User: What surface does the binder cover on this target, a PHP domain-containing protein from Acidobacteriota? The binder is a 78-residue minibinder.

Target sequence: MLVDLHVHTVFSGDAVMAPEELIARAEAMELGGIAVTEHDSYAASEATAALAEGSDLIVFRGIEVATDMGHLLVFGLEDDDWRTLQNPVTGVVPARSLVPYVLDRAGVVIAAHPFKSTSPSLGERVLSLSGVNIVEGFNGRCFSDENVRACQLAQAHGLRIVGGSGAHLVSEVGRCVTEFEERIETLSELVAALKAGRFRGRYYGRLAEW

Starting binder: MIEVYLELDPEGERFVNLIREDDTQFFFRIEGDSIRLIGSTGSPSSDEEEEALEEVLEFLKENGYDFDDYEEIELRSN

Backbone model:
């Protein structure tokens, strides 16, 4: 099953893609699923998930959380109560507080695009975060050498590799995907599959498009 | 098991990834009429890099993309 684990809509504020366009594009790309990971909000993906009801496309809801160390993808939370972790002076979420918070709630945390030069990124500091065992080694908005660096770090340290487009435009949807060995239909199944490590991140393209 | 992925990026550059059974990956970029190994996971030998390039070139040729006449085919040194 092919899933784009990292997409944004207009509800992130910096993306221009309507939820309807995202769903139609994901279907046209023959994706099995997408994960809507709006900036700093679980609630922001509710409308998009509701529009996919009755489609064969599975929509998962996650969060891209901005932290003091860079962006993290979070799955398994179903509310925004994690925001109580914000530093009251800076308004910034400490990564070292967020990770155990998510794990204690049976969730999973992924280091988003760890070497992306144009966004806050953990880099090698992901190795200092206990409980983060997955990196986004394939991000559709990264330069190819940034994805190579992420994959090299992951292989060298036994981290798992996912793929996500990071899409902010409809044309970006599905550039990178995660290929799961089995069909996944629920958020709890997605979290279990991410913890089990039976998946591969990759670029998604077809030779006929050359 | 050996898998070759062909990708088109938004800037018109093309990428080919060769994935070995041990999940070692070779990342090739095609830029006009040249092909380059831009990176790999693990620590492959120069012979392993050459074998990977040969497999990618054979796959591309079988799919109608012939690089035998190009001036530049580059491998990263170990």
């Amino acid at each position: 099953m092919l899933v784009d684990l990292h997409v944004h809509t207009v509800f992130s504020g910096d993306a221009v893609m309507a939820p309807e366009e995202l769903i139609a594009r994901a279907e046209a790309m023959e994706l099995g699923g997408i994960a809507v990971t709006e900036h700093d909000s679980y609630a922001a993906s509710e409308a998009t998930a509701a529009l996919a009801e009755g489609s064969d496309l599975i929509v998962f809801r996650g969060i891209e959380v901005a932290t003091d160390m860079g962006h993290l993808l979070v799955f398994g939370l179903e509310d925004d109560d994690w925001r109580t972790l914000q530093n009251p002076v800076t308004g910034v979420v400490p990564a070292r507080s967020l990770v155990p918070y998510v794990l204690d709630r049976a969730g999973v945390v992924i280091a988003a695009h760890p070497f992306k030069s144009t966004s806050p990124s953990l880099g090698e500091r992901v190795l200092s975060l206990s409980g983060v065992n997955i990196v986004e080694g394939f991000n559709g908005r990264c330069f190819s050498d940034e994805n190579v660096r992420a994959c090299q770090l992951a292989q060298a340290h036994g981290l798992r590799i996912v793929g996500g487009s990071g899409a902010h435009l409809v044309s970006e949807v599905g550039r990178c995907v995660t290929e799961f060995e089995e069909r996944i239909e629920t958020l709890s199944e997605l979290v279990a599959a991410l913890k089990a490590g039976r998946f591969r991140g990759r670029y998604y393209g077809r030779l006929a498009e050359w | 098991m050996i898998e070759v992925y062909l990708e088109l990026d938004p800037e018109g550059e093309r990428f080919v990834n060769l994935i070995r059974e041990d999940d070692t990956q070779f990342f090739f970029r095609i830029e006009g009429d040249s092909i380059r190994l831009i990176g790999s996971t693990g620590s492959p030998s120069s012979d392993e890099e050459e074998e990977a390039l040969e497999e990618v070139l054979e796959f591309l040729k079988e799919n109608g993309y012939d690089f035998d006449d190009y001036e530049e085919i580059e491998l990263r040194s170990n």

Expert: It covers the target's strand around R200 to Y203, the following stretch out to L207 and W210, and a helix running from S144 to Q155, along with loop residues F138 and R175. The binder meets these mostly with its four strands. Every structure and binding outcome here is computed, with no measurement behind it.

User: Each step modifies the working design, the best so far. What happens with L6->A? This leucine in the binder's first strand rests against target L207 and W210.

Expert: Predicted binding is essentially unchanged, so the starting sequence remains the working design. Alanine only grazes target Y204 to R206 and W210, while binder R29 gains a hydrogen bond to target S144. The leucine's bulk appears dispensable.

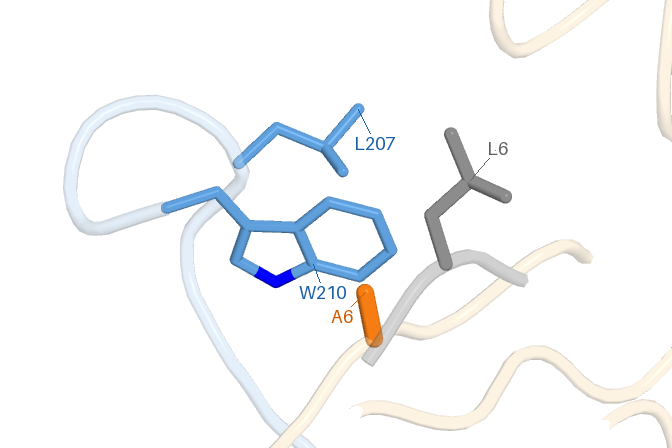
L6->A beside target L207 and W210, with the old side chain in gray, the new one in orange and target residues in blue. Here and below, any dashes link polar atoms that lie close in one sampled model; a bond that most other predictions lack is treated as absent in the text.

User: What about N17->A with G42->S? N17, in the second strand, contacts target Y203, and loop residue G42 just brushes target Q155.

Expert: The pair is predicted to impair binding and is dropped. The variant has no reliable placement on the target, so neither substitution can be singled out.

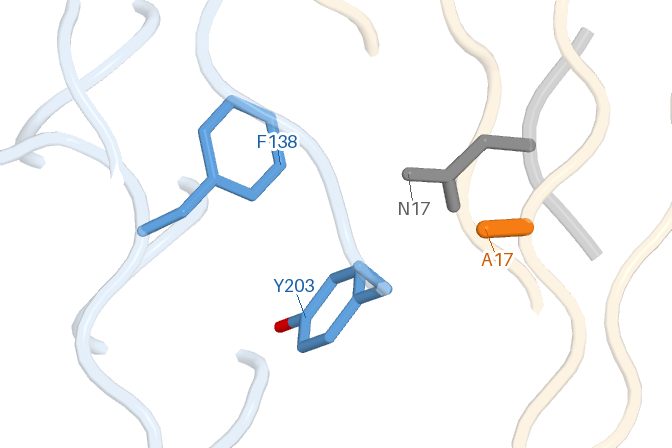
N17->A with target F138 and Y203.

User: And R14->L with Y65->L? R14, in the second strand, lies against target W210, and loop residue Y65 touches both L207 and W210.

Expert: This variant is predicted to bind more weakly and is set aside. Its docking is uncertain. Both substitutions alter the surroundings of W210, which may matter, but their effects cannot be separated.

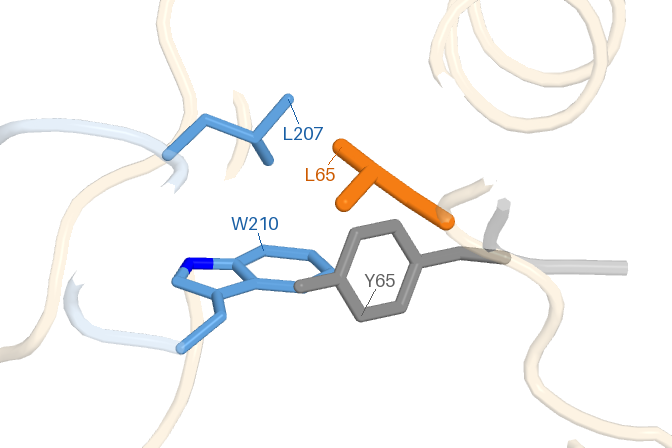
Y65->L with target L207 and W210, the variant superimposed on the earlier design's pose.

User: I30, in the third strand, also touches target W210. What does I30->V do?

Expert: It makes little difference to predicted binding and is not kept. Valine still reaches W210, and binder R14 adds a hydrogen bond to that residue's backbone. A branched hydrophobic side chain one carbon smaller seems sufficient.

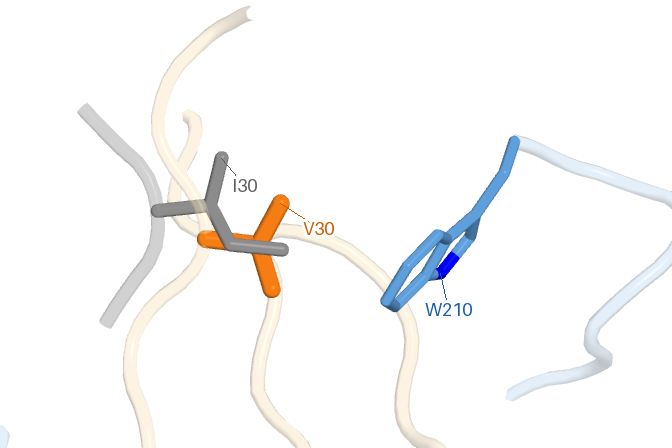
I30->V next to target W210.

User: How does R14->Q fare with I38->L? R14 contacts target W210, and I38, in the fourth strand, contacts V148 on the target helix.

Expert: Together they are expected to hurt, and the working design stays. No dependable pose emerges. Both variants lacking R14 have now fallen behind, which casts suspicion on losing the arginine, though each carries another substitution.

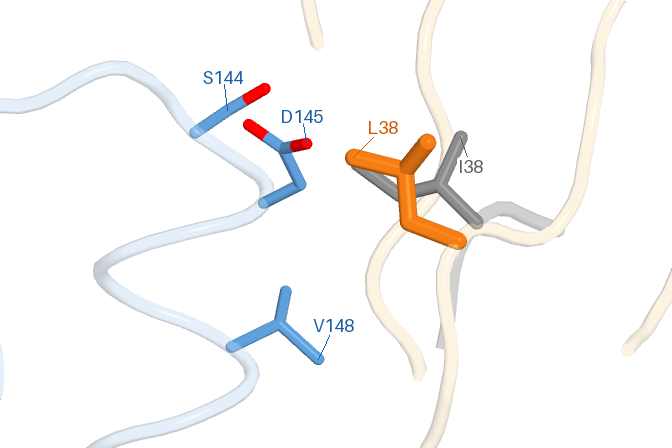
I38->L with target S144, D145 and V148.

User: Suppose I38->L comes with Y65->H, replacing the residues that touch target V148 and the L207 and W210 pair, respectively?

Expert: Predicted binding stays about level, and neither is adopted. L38 shifts to target S144, and H65 retains only W210. Binder P10 gains target R141, C142 and F143, while V16 loses W210. Since leucine is tolerated here, R14->Q looks the likelier culprit in the previous step.

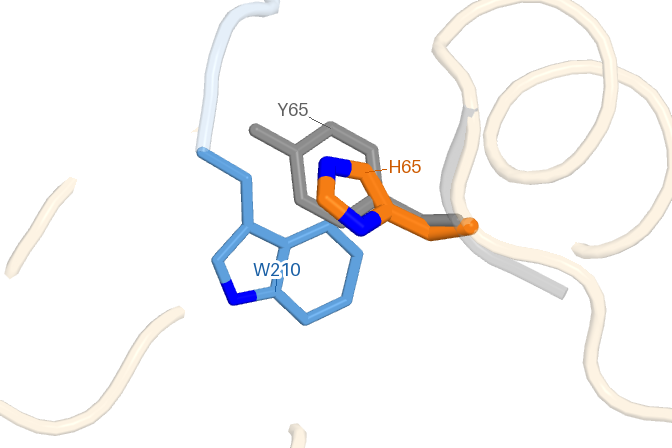
Y65->H beside target W210, the old binder superimposed on the new pose.

User: What about F15->L with I38->N? F15, in the second strand, sits against target S144, and I38 against V148.

Expert: The combination is predicted to destabilize the complex and is discarded. The binder cannot be placed with confidence. A polar asparagine may suit the hydrophobic V148 poorly, but that inference is untested without the accompanying substitution.

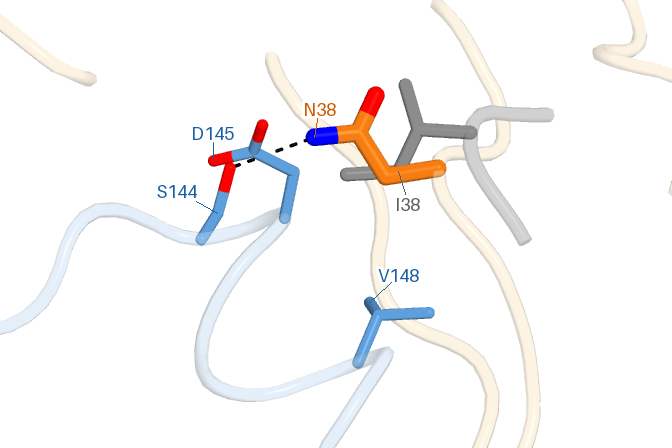
I38->N with target S144, D145 and V148.

User: Returning to L6 and its contacts with target L207 and W210, what does L6->F do?

Expert: Predicted binding hardly moves, so leucine stays. The ring touches L207 but not W210. Binder V16 also loses W210, and R29 gains a hydrogen bond to target S144. With alanine and phenylalanine both tolerated, size seems to matter little here.

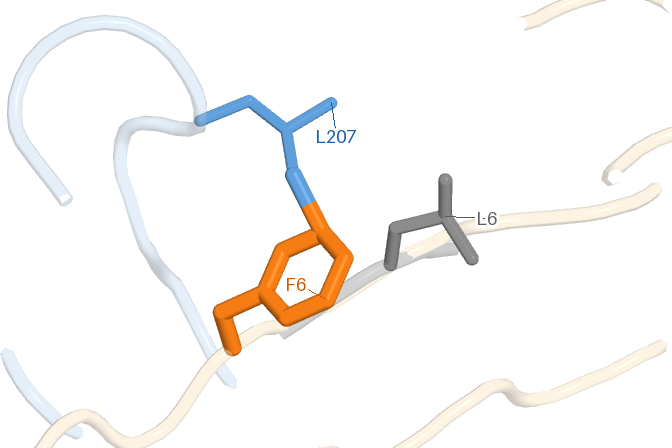
L6->F near target L207, the old binder superimposed on the new pose.

User: Its neighbor E7 lies against target Y203. How does E7->M turn out?

Expert: It is predicted to bind much more tightly and becomes the working design. Methionine contacts target Y203 and Y204, and its backbone hydrogen-bonds to W210. Binder D9 gains target F143 and hydrogen bonds to S144, although F27 loses C151. Burying a carboxylate against aromatic residues is costly, so removing the charge may let the strand settle closer.

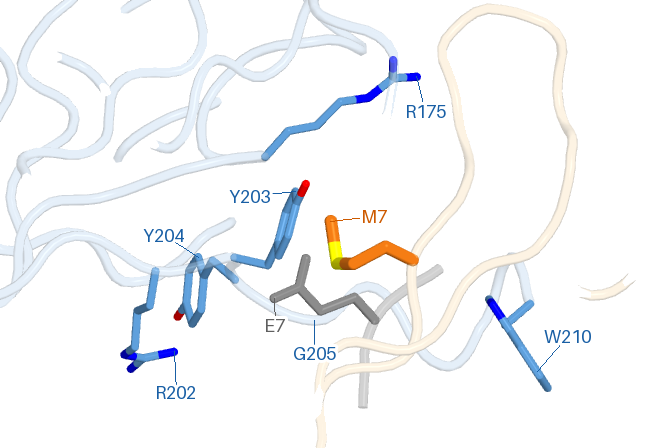
E7->M with target R175, R202, Y203, Y204, G205 and W210.

User: From there, what about D9->E with F15->H? D9, in the first strand, touches target F143 and hydrogen-bonds to S144's side chain and backbone. F15 now touches S144 and Y203.

Expert: Predicted binding is reduced, so both are left behind. E9 makes no consistent target contact, and H15 keeps only S144. Binder F27 gains target C151 and Y203, but M7 loses its bond to W210, and P10 loses R141 and C142. This edge of the interface seems to loosen, through either substitution or both.

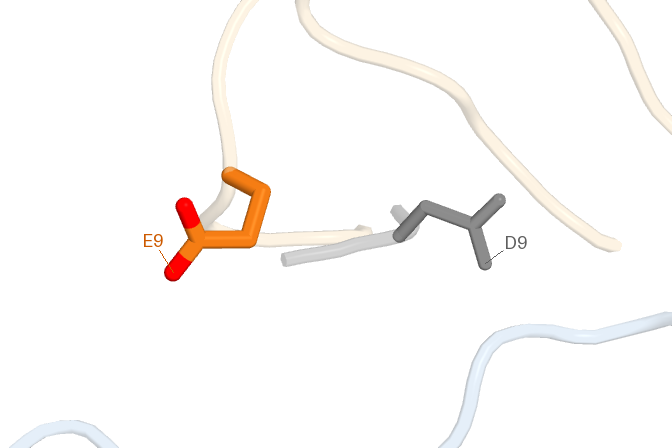
D9->E, the old binder superimposed on the new pose, with no target residue close enough to draw.

User: What does N17->Q do alone, given that the asparagine contacts target Y203?

Expert: It is predicted to impair binding severely and is not retained. No trustworthy pose is found, so contacts offer no explanation. Glutamine keeps the amide but adds a carbon, which may be hard to accommodate among these particular neighbors.

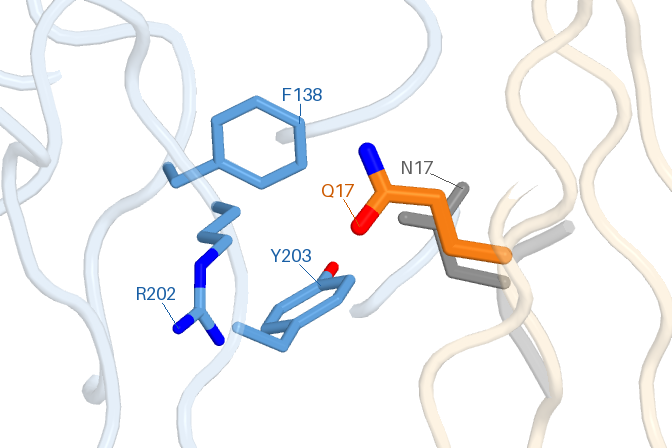
N17->Q with target F138, R202 and Y203.

User: And F15->V, replacing the ring that touches target S144 and Y203?

Expert: Predicted binding is improved, and V15 joins M7 in the working design. Valine keeps both contacts. Binder L6 forms a backbone-to-backbone hydrogen bond with target G205, Y5 hydrogen-bonds to R200, and N17 reaches F138, while D9 gives up F143 and its bonds to S144. A compact residue well suited to strands probably lets the binder's sheet seat differently.

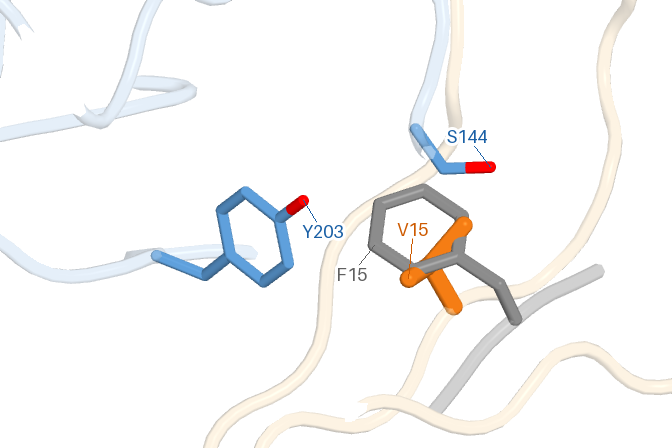
F15->V with target S144 and Y203.

User: E3, in the first strand, forms a salt bridge with target R200. What happens with E3->R?

Expert: Predicted binding is about the same, and E3 stays. The new arginine puts like charges close together, and Y5 loses its hydrogen bond to R200. However, binder D23 forms a salt bridge with R200 and I19 touches it, which may compensate.

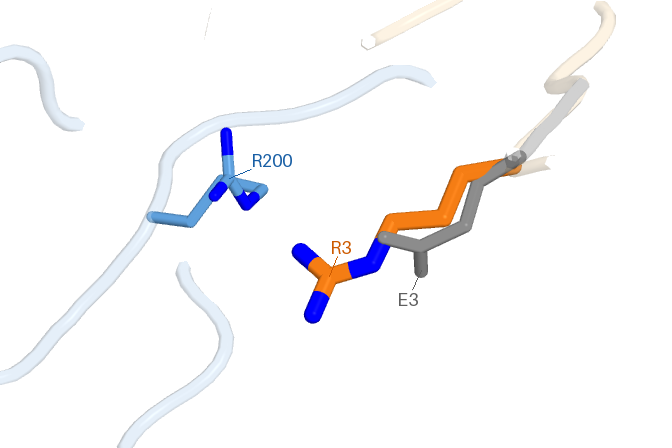
E3->R beside target R200.

User: How about Y5->F with D9->E? Y5, in the first strand, hydrogen-bonds to target R200 and touches R202 and Y203. D9 now only skims C142, S144 and R175.

Expert: The pair is predicted to be roughly neutral and is not carried forward. F5 contacts the same three residues without the hydrogen bond, while E9 touches F143 and hydrogen-bonds to S144. Binder V15 adds a backbone bond to W210, R29 a salt bridge to D145, and I38 moves from V148 to D145. N17 loses F138 and F27 loses C151. The gains and losses apparently balance.

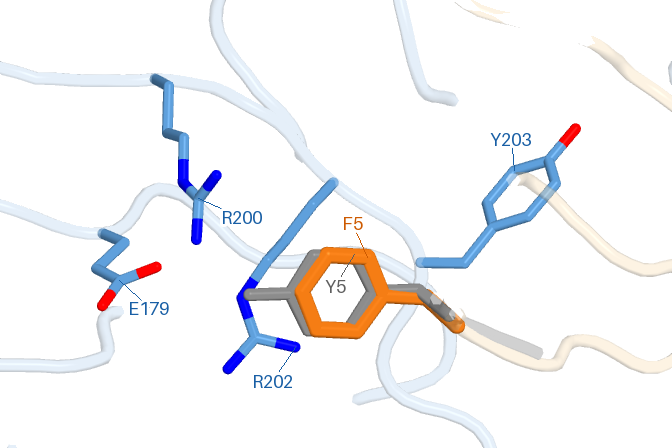
Y5->F with target E179, R200, R202 and Y203.

User: R14 now lies against target W210 and hydrogen-bonds to its backbone. What does R14->E do?

Expert: It is predicted to destabilize the complex sharply, so arginine stays. Glutamate holds no lasting contact, and binder M7, V16 and I30 all lose their interactions with W210. Arginine can lie along an indole ring and donate hydrogen bonds to backbone oxygens, whereas glutamate is shorter and cannot donate. Losing that combination would also fit the leucine and glutamine variants.

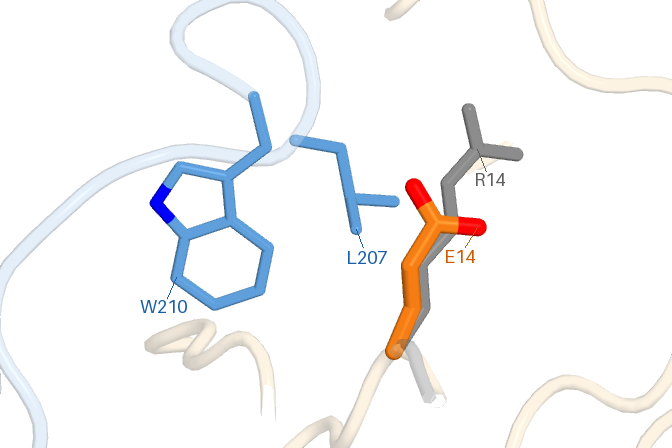
R14->E with target L207 and W210.

User: What about I38->L by itself, with the isoleucine now touching target S144 and V148?

Expert: Predicted binding is effectively unchanged, and I38 remains. Leucine keeps both contacts, and binder V15 gains a backbone hydrogen bond to W210. Either hydrophobic shape seems to suit this spot on the helix.

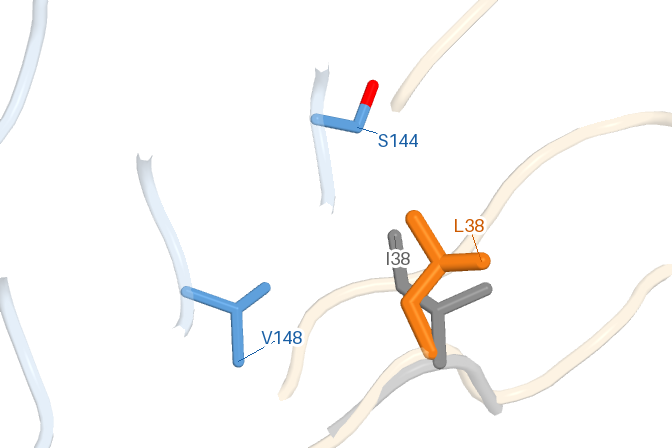
I38->L with target S144 and V148.

User: And M7->S with N17->Q? M7 touches target R175 and Y203, with a backbone bond to W210. N17 touches F138 and Y203.

Expert: This variant is predicted to bind more tightly and becomes the working design. S7 keeps Y203 and the W210 bond, and adds hydrogen bonds to the backbones of target R175 and Y204. Q17 contacts F138, R202 and Y203 and hydrogen-bonds to Y203's backbone. Binder L8 gains R175 and I38 gains D145, while L6 loses L207, V15 loses S144 and F27 loses C151.

Glutamine fared badly alongside M7 and F15, so the smaller S7 and V15 may give it room. Neither new substitution can take the credit alone.

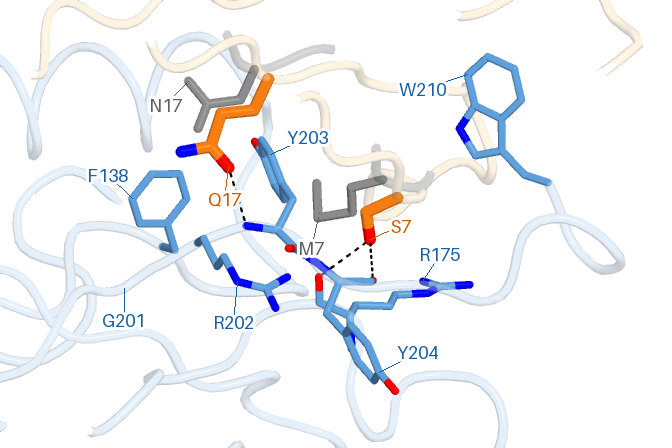
M7->S and N17->Q with target F138, R175, G201, R202, Y203, Y204 and W210.

User: Which design is best overall?

Expert: That one, which differs from the start by E7->S, F15->V and N17->Q. It is predicted to bind far more tightly, with a confidently modelled interface.

Final binder: MIEVYLSLDPEGERVVQLIREDDTQFFFRIEGDSIRLIGSTGSPSSDEEEEALEEVLEFLKENGYDFDDYEEIELRSN

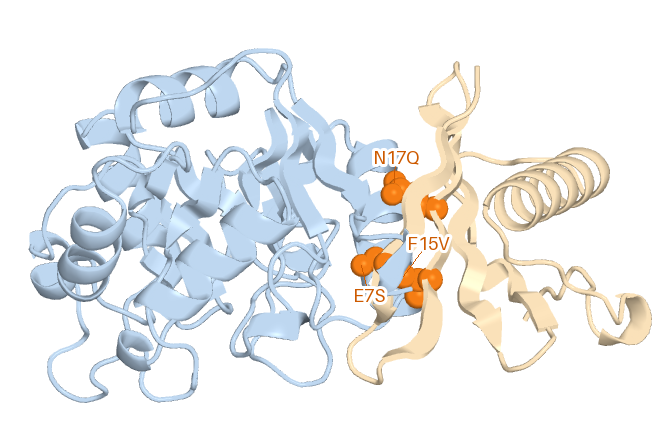
The final complex, with the target in pale blue, the binder in pale orange and side chains that differ from the start as orange spheres.

User: So what does this target want from a binder?

Expert: The predictions favor close contact around target Y203 and W210. Binder R14 holds W210, supported by V16, I30, L60 and Y65. Along Y203 they favor an uncharged residue at position 7, compact valine at 15 and an amide at 17, with glutamine succeeding only alongside S7 and V15. Backbone atoms matter in the model too, with hydrogen bonds reaching the main chain of target R175, Y203, Y204 and G205.

Binder F27 and a hydrophobic residue at 38 cover the target helix, while positions 3, 5, 6 and 30 tolerate the substitutions tried. The predictions argue against glutamate at 7, against replacing R14, especially with an acid, and against lengthening position 17 without regard to its neighbors.